Nanobody variants against the C-terminal domain of rat glutathione S-transferase alpha-4

Target, the C-terminal domain of glutathione S-transferase alpha-4 from Rattus norvegicus: DLKERVRIDMYADGTQDLMMMIIGAPFKAPQEKEESLALAVKRAKNRYFPVFEKILKDHGEAFLVGNQLSWADIQLLEAILMVEEVSAPVLSDFPLLQAFKTRISNIPTIKKFLQPGSQRKPPP

Starting nanobody, numbered sequentially along the chain: EVQLVESGGGLVQPGRSLTLSCAASGFTVSEYPMGWYRQAPGKQRELVAAIYRTVTPYADSVKGRFTISRDNAKNSIYLQMNSLRPEDTALYYCAAAGFLFNDKYWGQGTQVTVSS

Predicted complex (target, then binder):
Amino acid sequence: DLKERVRIDMYADGTQDLMMMIIGAPFKAPQEKEESLALAVKRAKNRYFPVFEKILKDHGEAFLVGNQLSWADIQLLEAILMVEEVSAPVLSDFPLLQAFKTRISNIPTIKKFLQPGSQRKPPP
Amino acid sequence: EVQLVESGGGLVQPGRSLTLSCAASGFTVSEYPMGWYRQAPGKQRELVAAIYRTVTPYADSVKGRFTISRDNAKNSIYLQMNSLRPEDTALYYCAAAGFLFNDKYWGQGTQVTVSS
């Protein structure tokens, strides 16, 4: 469905504000850093993750859009991983997102990019 | 010792392009969140583009005009700035920080001035 694909792409692209908040936080004063990270986690849990959990439930497929890996899946995976580094239990209320994370992370091309030493390896 | 050295700033006319470079030493650029910040006179420093893992988020004010990239062989990041506007005038800093750690590094900055 073209309308649903556009909506999903808009939500996935919207997670960039979370990424900017998290990446920028270390350069703030300590209290402001903590507040910014907490806000990013709160927005993920209250705005983005519930929407994506429902999309996965309603769609019933392995991917957000159609039956093939797309940009939206990669954006959601990166948002999940980044928020989890801030708050490890963030997916506790989102079992379909937990399954999605595992499923997408284990796609061979994605798994290769996530390995230590790759140009896309996250810092410890 | 960690160092970040920016280059490529200058005076350009509105609508033109400029590429900033940041050469890093003392760490591997692919292993840290990195970004380009800018600070105009009298204003707060703002993050305009970042690169981390597979994503490159941008501030709304630069989306579609600026592109951040990474060259692991040269241990460098870049900011391609197209369609420059006077409001892009600022001192541009390369930065690296782990978002859960207190380690944070700034370069000395490179000036970009966009004016007729």

All structures and binding effects here are computed, and only experiments could confirm them.

Does Tyr105Phe make the binder less effective at binding the target?

Prediction: Yes, less effective. Tyr105, in CDR3, only grazes the target's Phe27, yet without its hydroxyl the candidate cannot be placed reliably on the target. So faint a contact does not explain the loss. The starting sequence remains the working design.

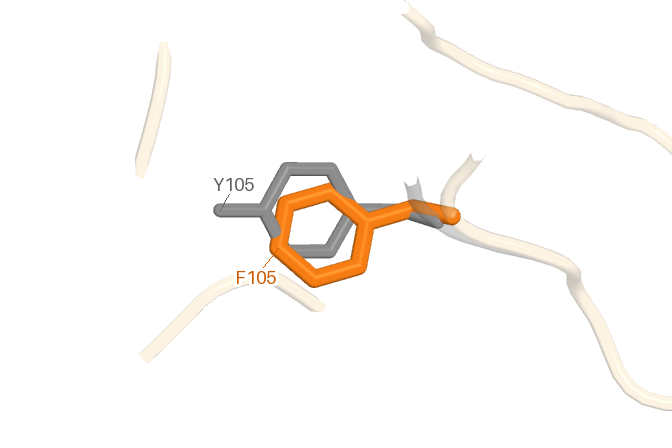
Tyr105Phe is laid onto the earlier pose, with the old side chain gray and the new one orange; target residues, blue in close-ups, are too distant to appear here. Dashes in these pictures mark polar contacts in a single prediction; the description keeps to bonds found in a majority of the models.

Do Glu31Arg, Pro57Leu and Phe99Leu together weaken or strengthen binding?

Prediction: They strengthen it greatly. In CDR3, Leu99 keeps the phenylalanine's contacts with target Ile22, Pro26 and Glu85, gives up Met82 and Val86, and adds a backbone hydrogen bond to Lys33. In CDR2, Leu57 rests on target Ile23, whereas proline lay against Gln16 and Met20. In CDR1, Glu31 brushed target Lys121, and Arg31 finds no lasting partner.

The binder also shifts. Its Leu47 and Ala50 leave target Ile23, while its Pro33 and Tyr37 gain contacts with target Phe27. The leucines may suit this largely nonpolar surface in the new position, but no single substitution can be credited. All three enter the working design.

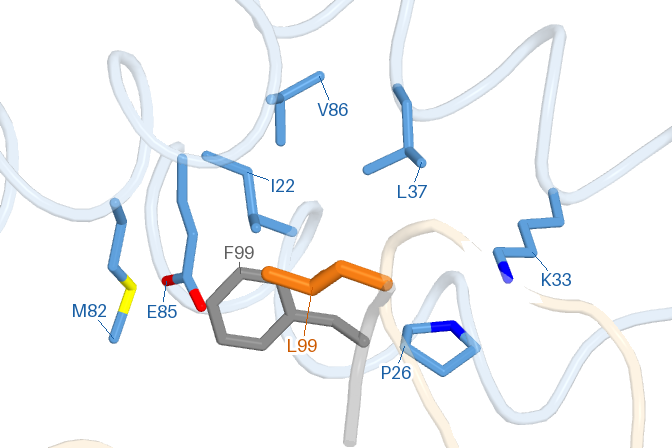
Phe99Leu is shown with target residues including Ile22, Pro26, Lys33 and Glu85.

Is the candidate with Pro33Val, Gly98Trp and Leu99Met better than, worse than or the same as the working design?

Prediction: Far worse. In the working design, Pro33 of CDR1 lies against target Pro26 and Phe27, and the backbones of Gly98 and Leu99 in CDR3 both hydrogen-bond to target Lys33. The candidate has no dependable pose. A bulky tryptophan may distort that stretch of backbone, though either of the other substitutions could contribute. None is kept.

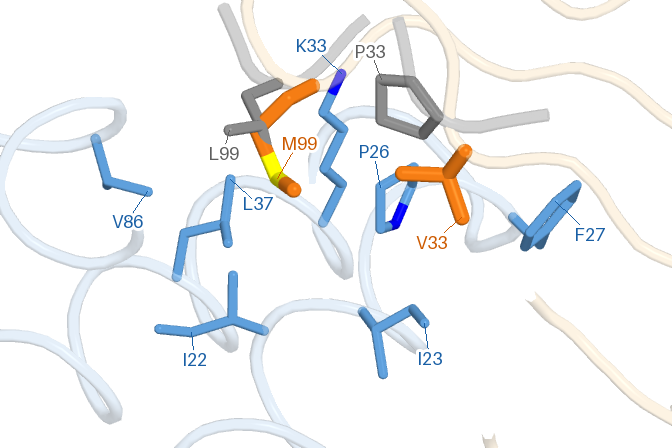
Leu99Met and Pro33Val are shown with target residues including Ile22, Pro26, Phe27 and Lys33.

Does Phe101Thr leave binding unchanged?

Prediction: No, binding goes up. Both residues at this CDR3 position hydrogen-bond to target Lys33 through the backbone, which needs no aromatic ring. Elsewhere, the binder's framework residues Arg70 and Asn72 gain hydrogen bonds to target Gln119, while its Asn102 loses contact with target Pro30 and Lys33. The benefit may therefore be indirect. Thr101 joins the working design.

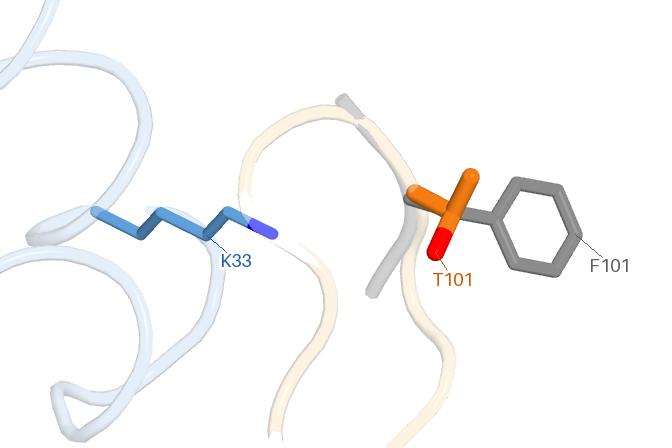
Phe101Thr is shown with the target's Lys33.

Do Pro33Leu, Tyr52Trp and Gly98Ser make the binder less effective?

Prediction: Yes, much less effective. In CDR2, Trp52 still touches target Met82 and Glu85 but lacks the tyrosine's hydrogen bond to Glu85. Leu33 trades target Phe27 for Ile23, and Ser98 keeps the backbone bond to target Lys33. As the pose shifts, the binder's Tyr37, Leu47 and Ala50 lose interactions with Phe27, which new packing by its Val55 and Ala95 apparently cannot offset. The working design stands.

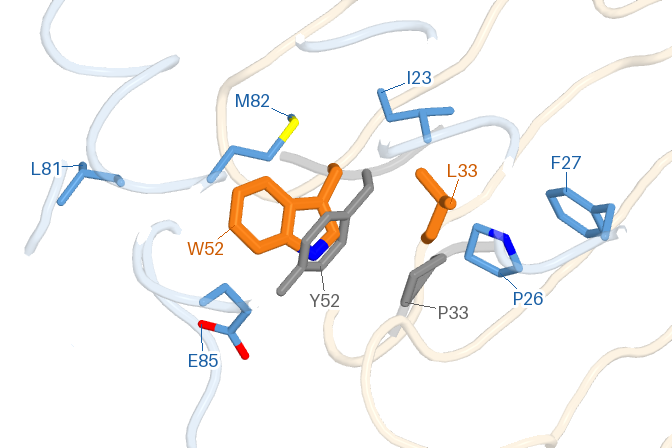
Tyr52Trp and Pro33Leu are shown with target Ile23, Pro26, Phe27, Leu81, Met82 and Glu85.

Do Leu57Ser and Ala97Tyr weaken or strengthen binding?

Prediction: They weaken it sharply. Leu57 covers target Met20 and Ile23 in the working design, and the small, polar serine holds no stable contact. In CDR3, Tyr97 meets the same target residues as alanine, Pro26 and Phe27, despite its bulk. Framework hydrogen bonds to target Ser118 and Gln119 also disappear. Lost nonpolar packing and crowding are both plausible causes, and neither substitution is kept.

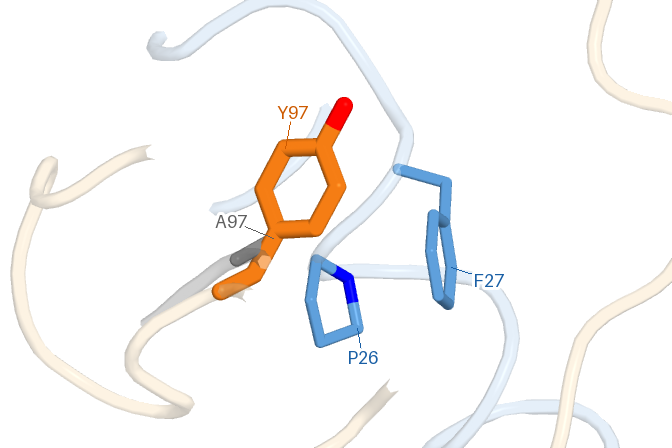
Ala97Tyr is shown with the target's Pro26 and Phe27.

Is the candidate with Pro33Glu, Gly35Lys and Leu57Tyr better, worse or the same at binding?

Prediction: Far worse. The binder is modelled at a different site, with Glu33 forming a salt bridge to target Arg7, Lys35 close to that same positive charge, and Tyr57 on target Leu2, Lys3 and Val6. In the working design, Pro33 packs against target Phe27 and Gly35 skims it, so two charges in CDR1 probably suit that aromatic neighbor poorly. The candidate is set aside.

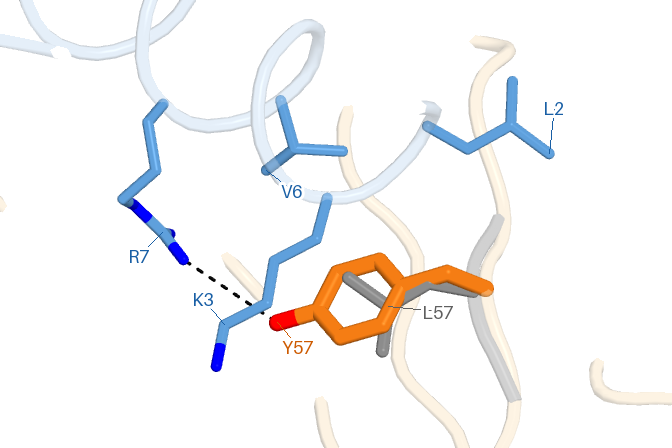
Leu57Tyr is shown with target Leu2, Lys3, Val6 and Arg7, with the old binder laid onto the new pose.

Do Tyr52Phe, Thr54Ser and Ala97Ile leave binding unchanged?

Prediction: No, binding goes down. Phe52 preserves the packing against target Ile23, Met82 and Glu85 but has no hydroxyl to bond with Glu85. In CDR2, Thr54 sat against target Glu78, Phe113 and Arg120, whereas serine makes only glancing contacts. Ile97 stays on target Pro26 and Phe27, and framework hydrogen bonds to target Phe27 and Gln119 are lost. These losses may add up, and the working design stays as it is.

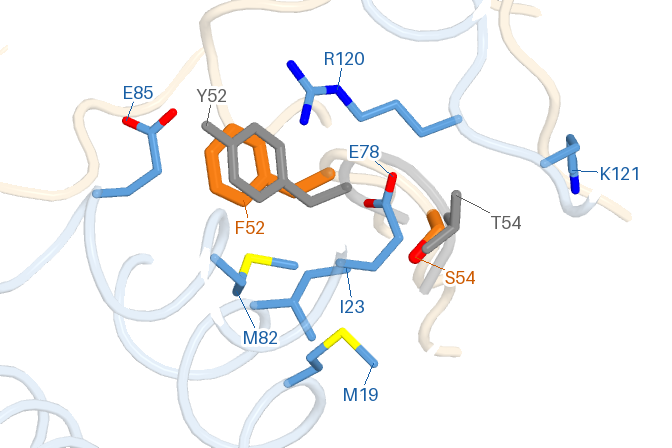
Thr54Ser and Tyr52Phe are shown with target residues including Ile23, Glu78, Met82, Glu85 and Arg120.

Does Thr54Val make the binder less effective?

Prediction: No, about equally effective. Valine has nearly the shape of threonine, keeps its contacts with target Glu78, Phe113 and Arg120, and adds Met19. The binder's Arg53 meanwhile comes off target Arg120. The threonine hydroxyl seems to contribute little in this pose, and the working design retains Thr54.

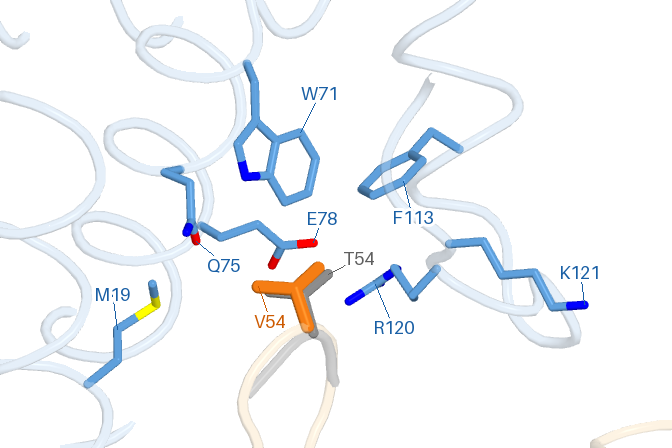
Thr54Val is shown with target residues including Met19, Glu78, Phe113 and Arg120.

Do Ala50Phe and Thr54Gly weaken or strengthen binding?

Prediction: They strengthen it. In CDR2, Ala50 reached only target Phe27, while the phenylalanine ring spans Met20, Ile23, Gly24 and Phe27. Gly54 exchanges side-chain packing for a backbone hydrogen bond to target Glu78, and the neighboring Val55 settles onto target Glu78 and Met82. Filling a nonpolar patch and letting the loop approach may outweigh the losses, which include the bond from binder Tyr37 to Phe27. Both substitutions are carried forward, with their separate shares unknown.

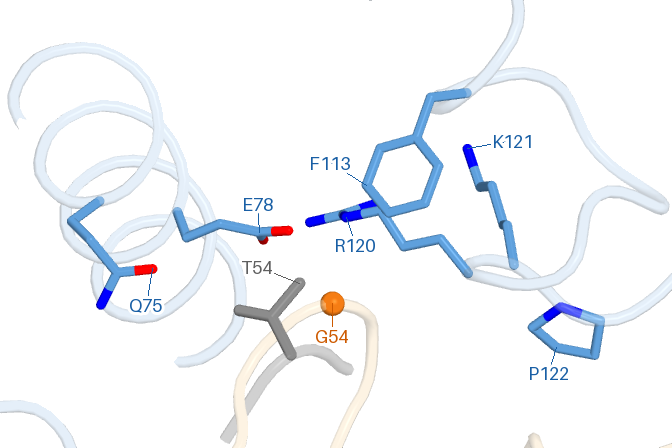
Thr54Gly is shown with target residues including Glu78, Phe113 and Arg120.

Is the Gly54Arg candidate better than, worse than or the same as the working design?

Prediction: Worse. Arginine leans on target Phe113 but loses the backbone bond to Glu78 and forms no salt bridge in its place. The binder's Arg70 also loses its bond to target Gln119. The long side chain may keep the loop from sitting closely, so a nearby acid is no guarantee that a positive charge will help. Gly54 stays.

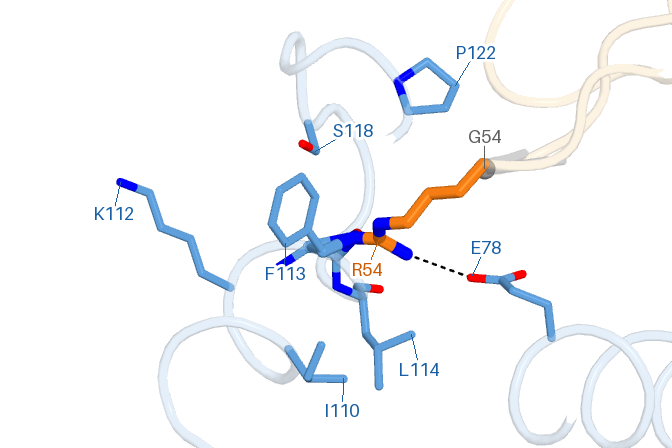
Gly54Arg is shown with target residues including Glu78, Phe113 and Ser118.

Do Leu99Asp and Lys104Asp leave binding unchanged?

Prediction: No, binding falls steeply. Leu99 normally nestles among target Ile22, Pro26, Glu85 and Val86, while Lys104, also in CDR3, lies along target Phe27 and bonds to the backbone of Lys28. No reliable pose emerges with the aspartates. A likely reading is that Asp99 brings negative charge to a mostly nonpolar site beside Glu85, while Asp104 lacks lysine's reach and hydrogen-bond donor. Both are dropped.

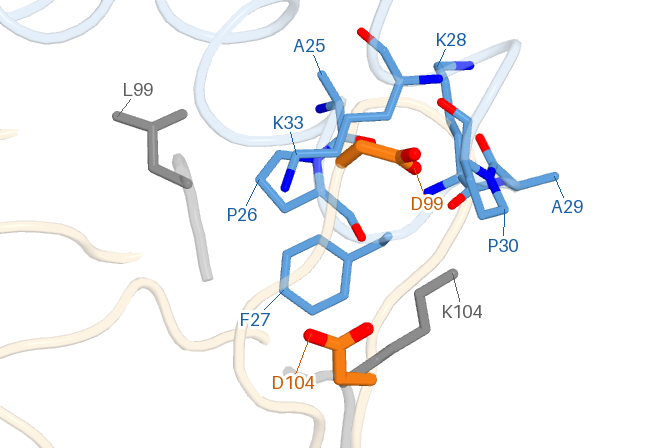
Leu99Asp and Lys104Asp are laid onto the earlier pose, with target residues including Pro26, Phe27, Lys28 and Lys33.

Do Arg31Trp, Phe50Trp and Gly98Trp make the binder less effective?

Prediction: Yes, far less effective. In the working design, Arg31 now touches target Pro122 and bonds to the backbone of Pro123, Phe50 fills the patch around target Gly24, and Gly98 bonds to target Lys33. Three tryptophans may be too bulky for these places, but the candidate's placement is too uncertain to show which matters. None is adopted.

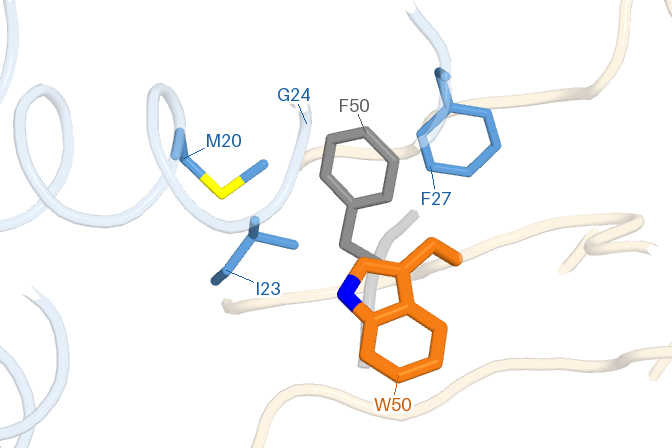
Phe50Trp is shown with target Met20, Ile23, Gly24 and Phe27.

Do Phe50Ala, Ala97Ile and Gly98Ser weaken or strengthen binding?

Prediction: They weaken it greatly. Alanine removes the ring that covers target Met20, Ile23, Gly24 and Phe27, while the other substitutions enlarge small CDR3 residues next to target Pro26, Phe27 and Lys33. With no trustworthy pose, a gap in one place and crowding in another can only be inferred. The working design is unchanged.

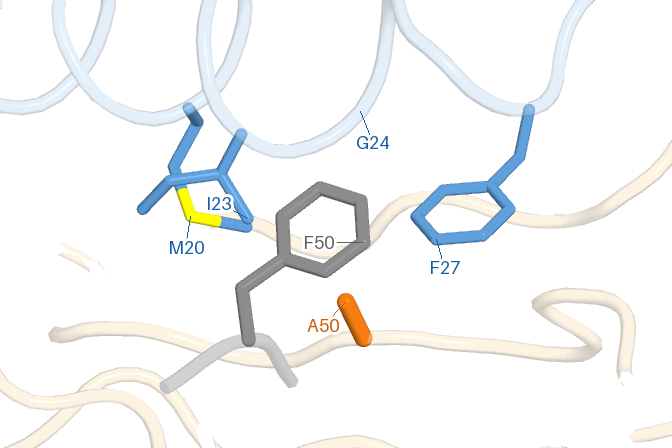
Phe50Ala is shown with target Met20, Ile23, Gly24 and Phe27.

Is the candidate with Pro33Asn, Tyr52Trp and Gly54Thr better, worse or the same at binding?

Prediction: Far worse. Asn33 keeps contact with target Phe27 and bonds to the backbone of Ile23, and Thr54 bonds to target Glu78 while touching Phe113 and Arg120. Against that, Trp52 loses the hydrogen bond to target Glu85, and the binder's Val55 and Arg70 lose their links to target Ile23 and Gln119, respectively. These mixed changes do not explain so large a drop. The substitutions are not kept.

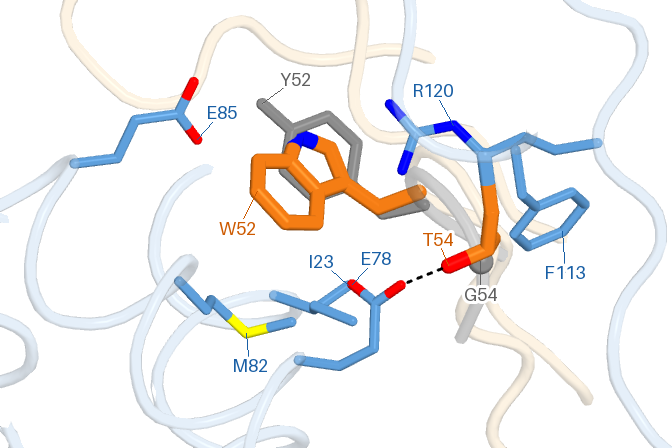
Gly54Thr and Tyr52Trp are shown with target Ile23, Glu78, Met82, Glu85, Phe113 and Arg120.

Do Gly54Glu and Gly98Phe leave binding unchanged?

Prediction: No, binding drops a long way. The two glycines hydrogen-bond through their backbones to target Glu78 and Lys33, respectively, and without them the binder finds no convincing position. Glu54 may be repelled by Glu78, and Phe98 may not fit where the loop approaches Lys33. Both glycines remain.

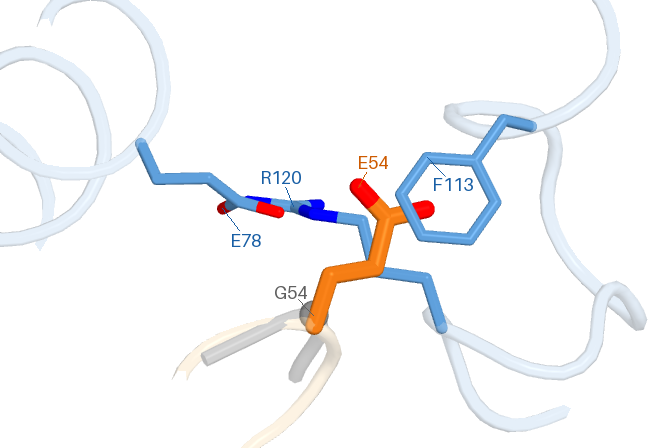
Gly54Glu is laid onto the earlier pose, with target Glu78, Phe113 and Arg120.

Do Leu57Gln, Ala97Tyr and Gly98Met make the binder less effective?

Prediction: Yes, much less effective. In the working design, Leu57 rests on target Gln16, Met19 and Met20, Ala97 on Pro26 and Phe27, and Gly98 bonds to Lys33. The candidate's own contacts cannot be assigned with confidence. Polar glutamine may suit the methionines poorly, and the larger CDR3 residues may crowd the target. All three are left out.

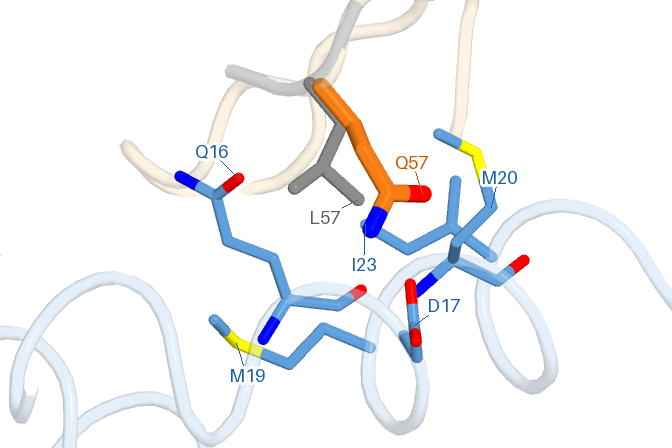
Leu57Gln is laid onto the earlier pose, with target Gln16, Asp17, Met19, Met20 and Ile23.

The best design overall carries Glu31Arg, Ala50Phe, Thr54Gly, Pro57Leu, Phe99Leu and Phe101Thr, and is predicted to bind far better than the start: EVQLVESGGGLVQPGRSLTLSCAASGFTVSRYPMGWYRQAPGKQRELVAFIYRGVTLYADSVKGRFTISRDNAKNSIYLQMNSLRPEDTALYYCAAAGLLTNDKYWGQGTQVTVSS

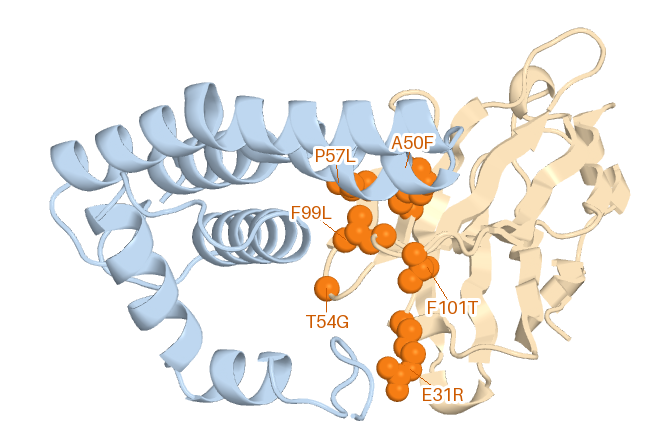
The final complex shows the target in pale blue and the binder in pale orange, with side chains that differ from the start as orange spheres.

Against this target, the predictions favor nonpolar cover for the helical surface from Met19 to Phe27. The binder supplies it with a phenylalanine ring at 50 and the aliphatic Val55, Leu57 and Leu99, while its Pro33, Tyr37, Ala95, Ala97 and Lys104 gather around target Phe27.

Around that core, the favored design makes polar contacts. Binder Tyr52 offers a hydrogen bond and Arg53 a salt bridge to target Glu85. The backbone of Gly54 meets target Glu78, and those of Gly98, Leu99 and Thr101 meet target Lys33, with threonine preferred to phenylalanine at 101. Binder Arg70 and Asn72 reach target Gln119, and binder Arg31 reaches target Pro122 and Pro123.

The predictions argue against arginine at binder position 54 and phenylalanine at 105, each tested alone. They also disfavor replacing Pro33 or Tyr52, enlarging Ala97 or Gly98, putting serine or glutamine at 57, and adding acidic side chains at 54, 99 or 104. Those warnings come from combined substitutions, so each is less certain on its own.